User: The target is methylated-DNA--[protein]-cysteine S-methyltransferase from the Parcubacteria group.

Target sequence: MTKFEQKVLNLVKEIPRGKVSTYQILALKLGDKKLARAVGNALGKNKELIKIPCHRIIKSNSEIGHYQQGLAKKVKLLQNEGIRIERGKLANLAEYLFTFK

Starting minibinder: DRKAELLKAFEEAIKRGYFDDEDDEDADDEKRDKYEDLYNSPLMNEATDVFYLMRQALLNDKEYLKKHGVSEEEAKKAAKNPKKGFELYLSLN

All structures here are computed, so every effect on binding is a prediction rather than a measurement.

What does D24N/R55E/P82K do to the binder?

Model: Predicted affinity falls sharply, and no reliable pose emerges. In the parent sequence, loop residue D24 forms a salt bridge with target R37, helix residue R55 forms one with target D32, and P82 rests against target K34. The mutations neutralize one charge and put like charges near D32 and K34, which plausibly explains the loss.

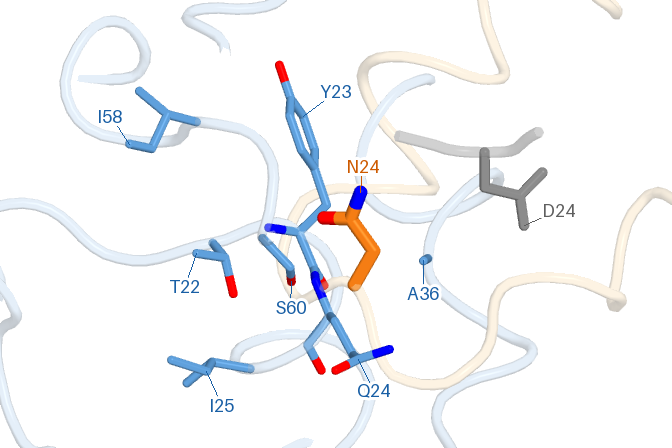
D24N overlaid on the parent pose near target Y23, Q24 and S60, with the old side chain gray, the new one orange and target residues blue. Throughout, dashed lines are the polar contacts of just the one model drawn; the text counts only contacts that most of the models share.

User: How about the loop mutations Y18H/D21H/D26W?

Model: This variant is a poorer predicted binder. H18 still touches target R37 but loses the backbone hydrogen bond to it. Position 21 leaves target K33 to hydrogen-bond with R37, while W26 gives up target K59 and only grazes R37. Binder F51 and P82 also lose target K34, so the new bond apparently fails to cover the losses.

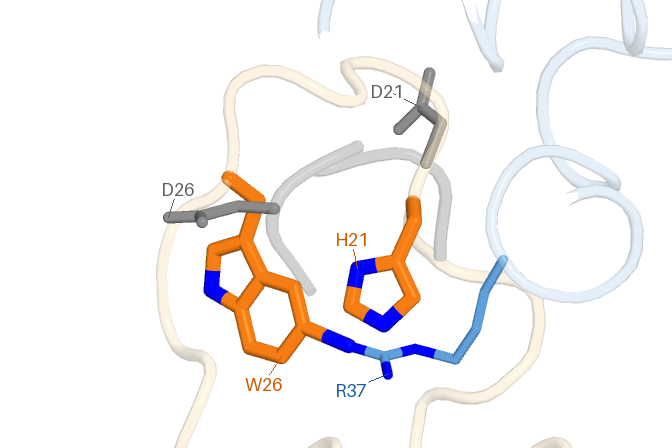
D26W and D21H beside target R37, with the old binder overlaid on the new pose.

User: What happens with F19V/D29Y?

Model: It comes out far behind in the prediction, without a dependable pose. Both loop positions sit at the interface's edge, F19 brushing target K34 and L35, and D29 brushing target H66. Such light contacts don't explain so large a drop.

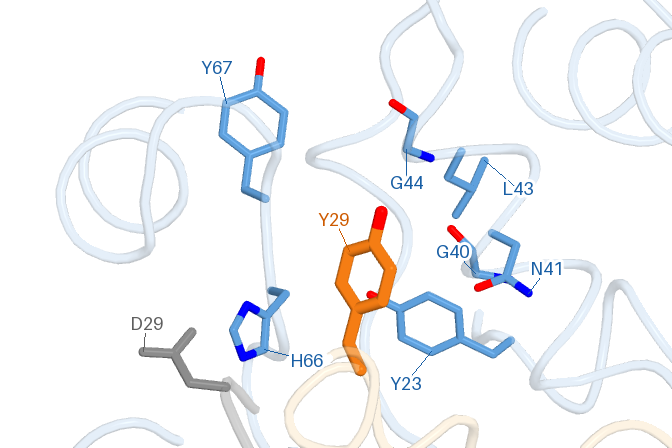
D29Y overlaid on the parent pose near target Y23, H66 and Y67.

User: And F19I/D28H?

Model: Predicted affinity again decreases steeply, and the placement is uncertain. Loop residue D28 has no lasting target contact to lose. The F19 ring may help shape the binder's loop, though neither F19 mutation is tested alone.

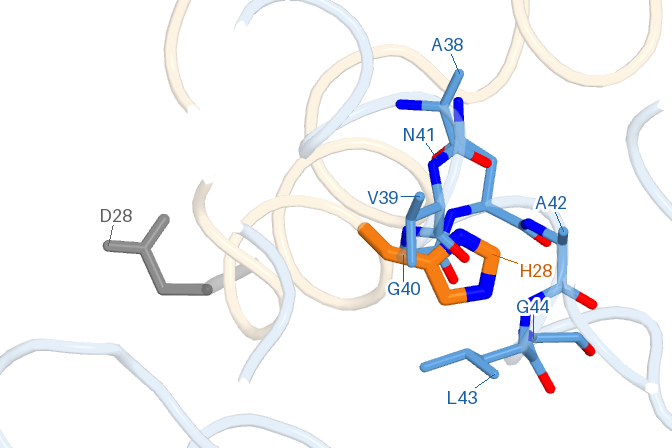
D28H overlaid on the parent pose near target G40, N41 and G44.

User: How does Y35M/D49E/F51A fare?

Model: Predicted affinity falls. In the loop, M35 keeps the contact with target R37. On the binder's third helix, E49 still hydrogen-bonds to the backbone of target K3 and F4 but no longer to T2, and A51 loses the ring's packing against target K34 and L35. Binder P82 leaves K34 too. Binder F19 gains packing with L35 and Y39 a backbone hydrogen bond to target N41, seemingly too little to compensate.

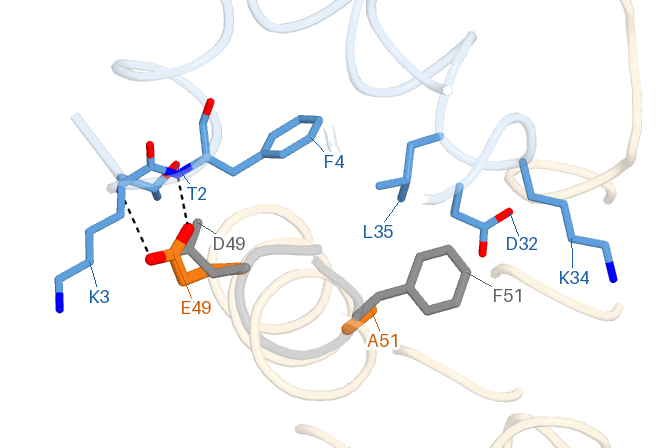
D49E and F51A with target T2, K3, F4, K34 and L35.

User: What about D24F/T48R?

Model: It is a much poorer predicted binder, with no trustworthy pose. F24 cannot make the salt bridge to target R37. On the third helix, T48 lies against target F4, where a long, charged arginine may fit badly.

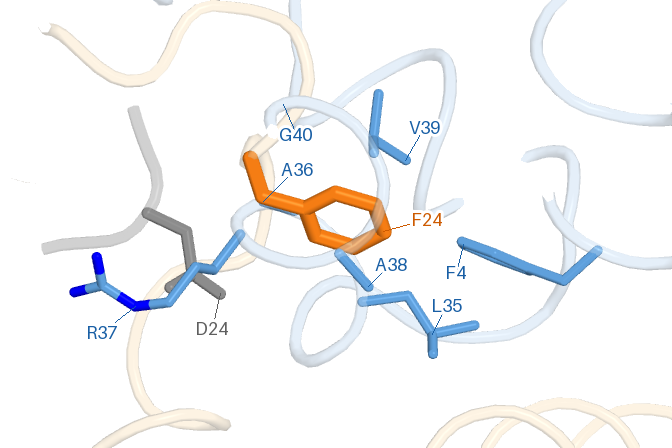
D24F overlaid on the parent pose near target A36, R37 and A38.

User: What do Y18L/D20F/R32N do in the loop?

Model: The variant comes out behind in the prediction. L18 and F20 both lie against target R37, but position 18 loses its backbone hydrogen bond there, and N32 loses the hydrogen bond and packing with target H66. The binder shifts, with D21 forming a salt bridge to target K34, and D28 and D29 reaching target Y23 and H66. Greasy contact with R37 may be a poor trade for hydrogen bonds.

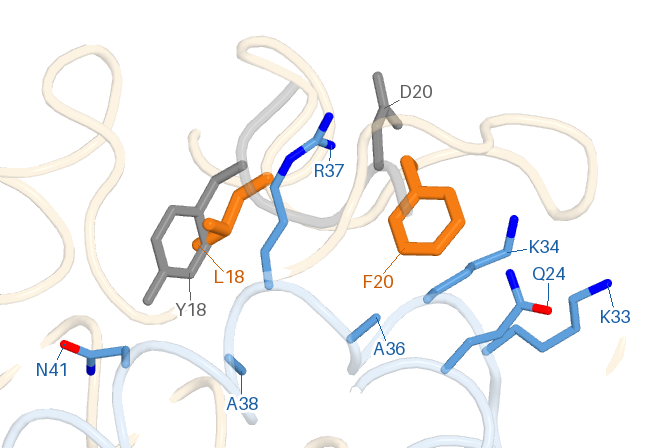
Y18L and D20F near target K34, R37 and A38.

User: And F19P/F51H/L59P?

Model: Predicted affinity drops heavily, leaving no credible pose. Histidine is more polar than the F51 ring that covers target K34 and L35. L59 hardly reaches target G31, but proline there could disrupt the binder's third helix, and P19 could distort the loop.

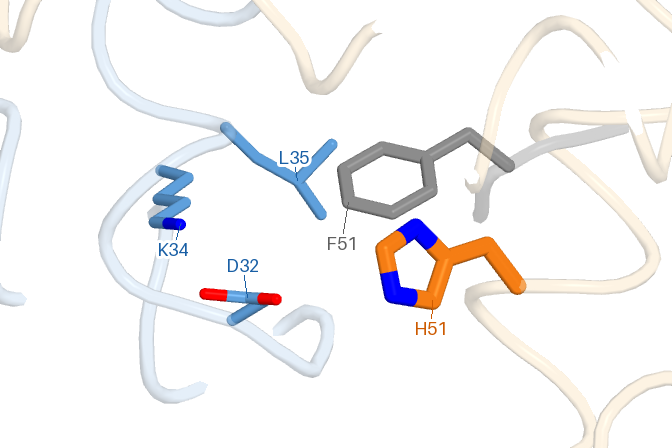
F51H with target D32, K34 and L35.

User: How does Y18V/R55K compare?

Model: It lands far behind in the prediction, with its pose unresolved. Valine removes the ring lying against target R37. Lysine keeps the charge at binder position 55, but may lack the reach and geometry of arginine's salt bridge to target D32. Either could be responsible.

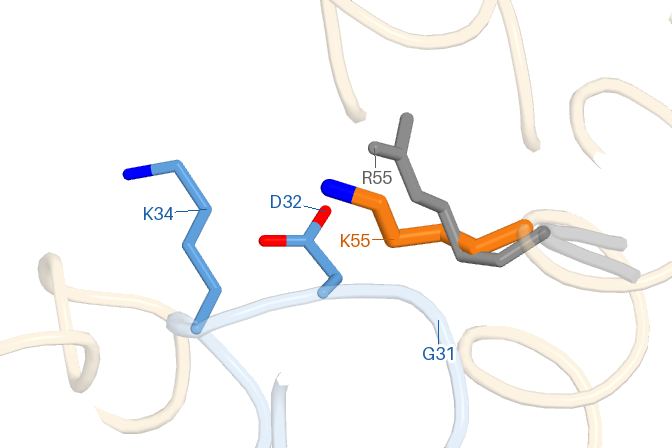
R55K overlaid on the parent pose near target G31, D32 and K34.

User: What is the effect of F19E/F51I?

Model: Predicted affinity decreases greatly, and no pose is convincing. Both aromatic rings near target K34 and L35 are gone. Isoleucine is hydrophobic but cannot offer a flat face, and glutamate puts a charge in a formerly nonpolar spot.

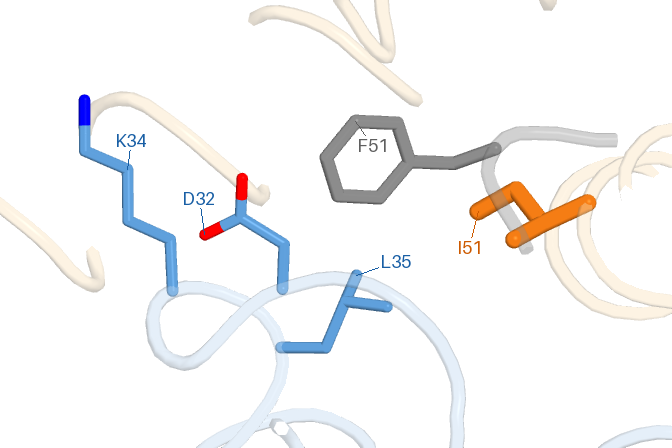
F51I with target D32, K34 and L35.

User: And D24N/T48A/F51D?

Model: This is a far poorer predicted binder, again without a reliable pose. N24 cannot form the salt bridge to target R37, A48 offers target F4 less surface, and D51 brings an acid toward target L35 and D32. Any of these could contribute.

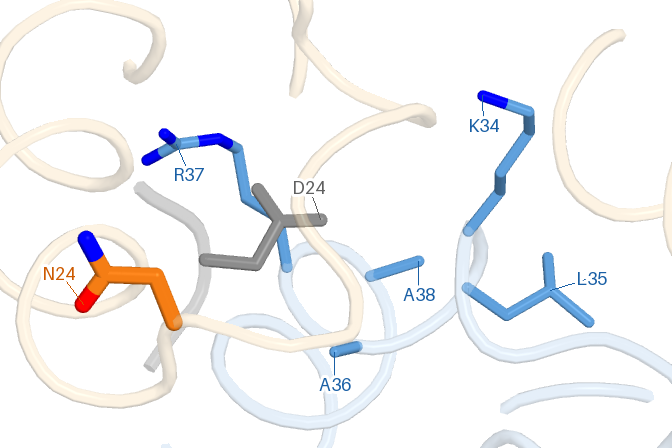
D24N overlaid on the parent pose near target K34, A36 and R37.

User: What does D28S/T48V do?

Model: Predicted affinity rises, and this variant becomes the parent sequence. S28 touches target H66, where D28 had no lasting contact. V48 swaps threonine's hydroxyl for a methyl, keeping target F4 and adding A38, which plausibly suits this nonpolar patch. Binder Y39 gains a backbone hydrogen bond to target N41, while D49 loses packing with target K3. The credit can't be divided between the mutations.

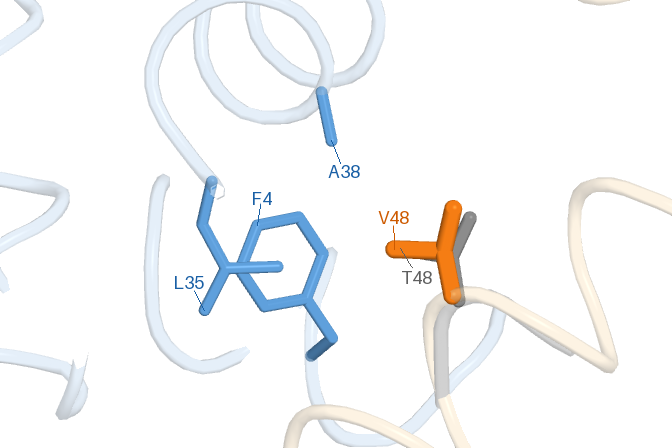
T48V with target F4, L35 and A38.

User: From there, what about F19E/D26H/V48M?

Model: Predicted affinity falls a long way. E19 loses target K34, and H26 loses a faint contact with target G65 and H66. The longer M48 keeps target F4 but trades A38 for L35, perhaps pushing the binder into its shifted pose. Despite new contacts elsewhere, binder Y18 loses its backbone hydrogen bond to target R37, F51 its contact with K34, and R55 its salt bridge to target D32.

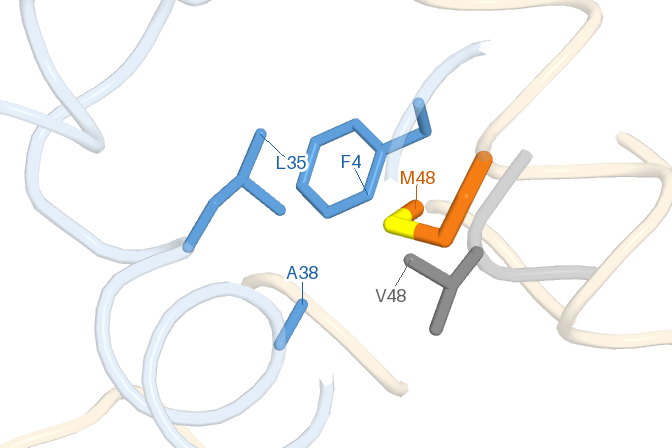
V48M with target F4, L35 and A38.

User: How does F19R/Y52R do?

Model: It comes out well behind in the prediction, with no dependable placement. In the parent sequence, F19 rests on target K34, and Y52 on the third helix nestles among target K3, F4, K7 and L30. Arginines probably sacrifice that packing while bringing positive charge toward lysines.

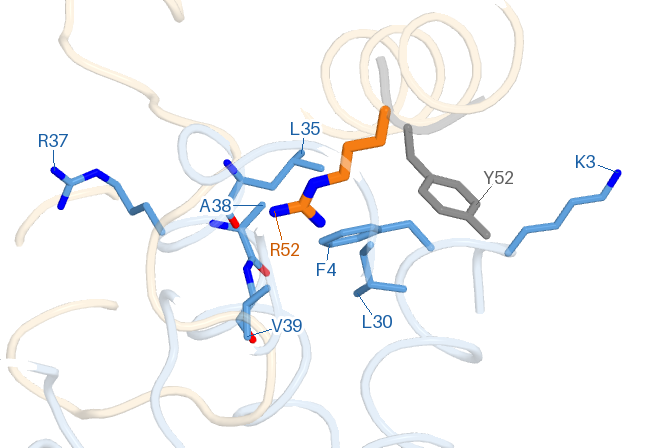
Y52R overlaid on the parent pose near target K3, F4 and L30.

User: And the binder mutations R32P/K34E/K77E?

Model: This is a better predicted binder and becomes the new parent sequence. Loop positions 32 and 34 and helix position 77 make no lasting target contact, either in the previous parent sequence or here. Elsewhere, binder D21 gains target R37 and E22 gains target K33 and K34, while Y39 loses its bond to target N41. The effect seems indirect: proline may stiffen the loop, and a more negative binder may suit this basic surface.

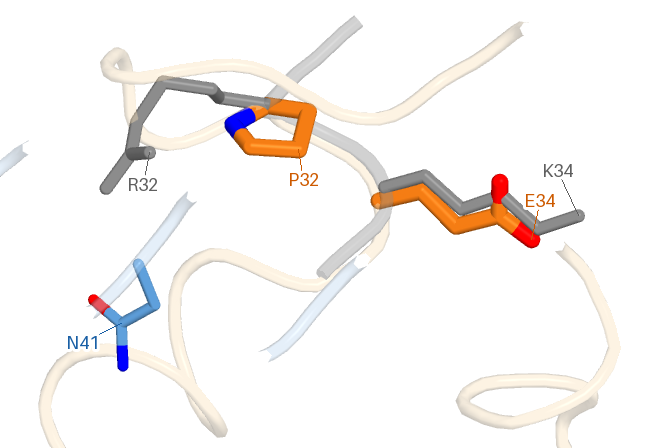
R32P and K34E with target N41.

User: What happens with E22Y/L53V?

Model: Predicted affinity decreases. Loop residue E22 has a salt bridge to target K34 and a backbone hydrogen bond to target Q24, and Y22 gives these up to lie against target Y23, A36 and R37. On the third helix, the shorter V53 nearly loses target K3. Binder D21 leaves R37 for a salt bridge with target K33, Y39 regains its bond to target N41, and D24 loses Q24. The lost charge pairing and packing likely outweigh the gains.

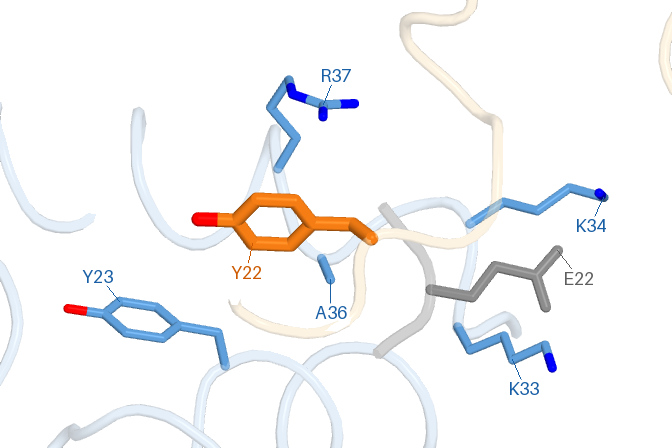
E22Y with target Y23, K33, K34, A36 and R37.

User: Which design is best overall, and what does this target want?

Model: The best carries D28S/R32P/K34E/T48V/K77E. Its predicted affinity is far above the starting design's, and its modeled interface is confident.

Final sequence: DRKAELLKAFEEAIKRGYFDDEDDEDASDEKPDEYEDLYNSPLMNEAVDVFYLMRQALLNDKEYLKKHGVSEEEAKEAAKNPKKGFELYLSLN

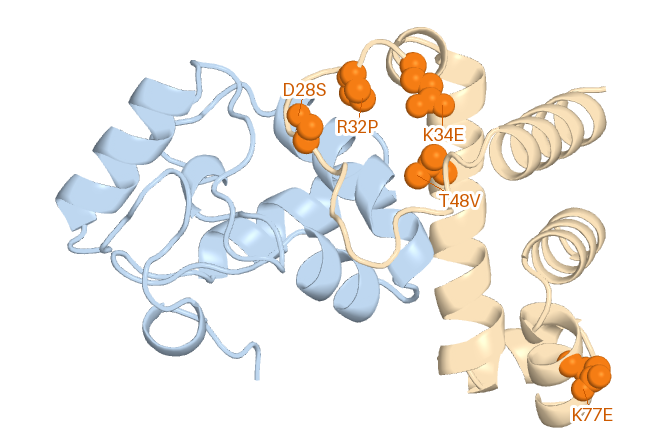
The final complex, with the target pale blue, the binder pale orange and side chains that differ from the start as orange spheres.

Because mutations come in groups, preferences at single positions are inferences. On the binder's third helix, the predictions favor a compact nonpolar V48 against target F4 and A38, aromatic F51 against K34 and L35, and aromatic Y52 among K3, F4, K7 and L30. Around them, binder D49 hydrogen-bonds to the backbone of target K3 and F4, R55 pairs with target D32, and P82 touches target K34.

In the loop, they favor aromatic Y18 and F19 beside target R37 and K34, a small S28 at H66, and acidic side chains. In the final model, binder E22 pairs with target K34 and D26 with R37, while D24 hydrogen-bonds around target Y23, Q24 and S60.

The predictions argue against replacing those aromatic rings, long side chains at binder position 48, removing the acids at 22 and 24, changing R55, proline within the third helix, and added positive charge facing the target's lysines.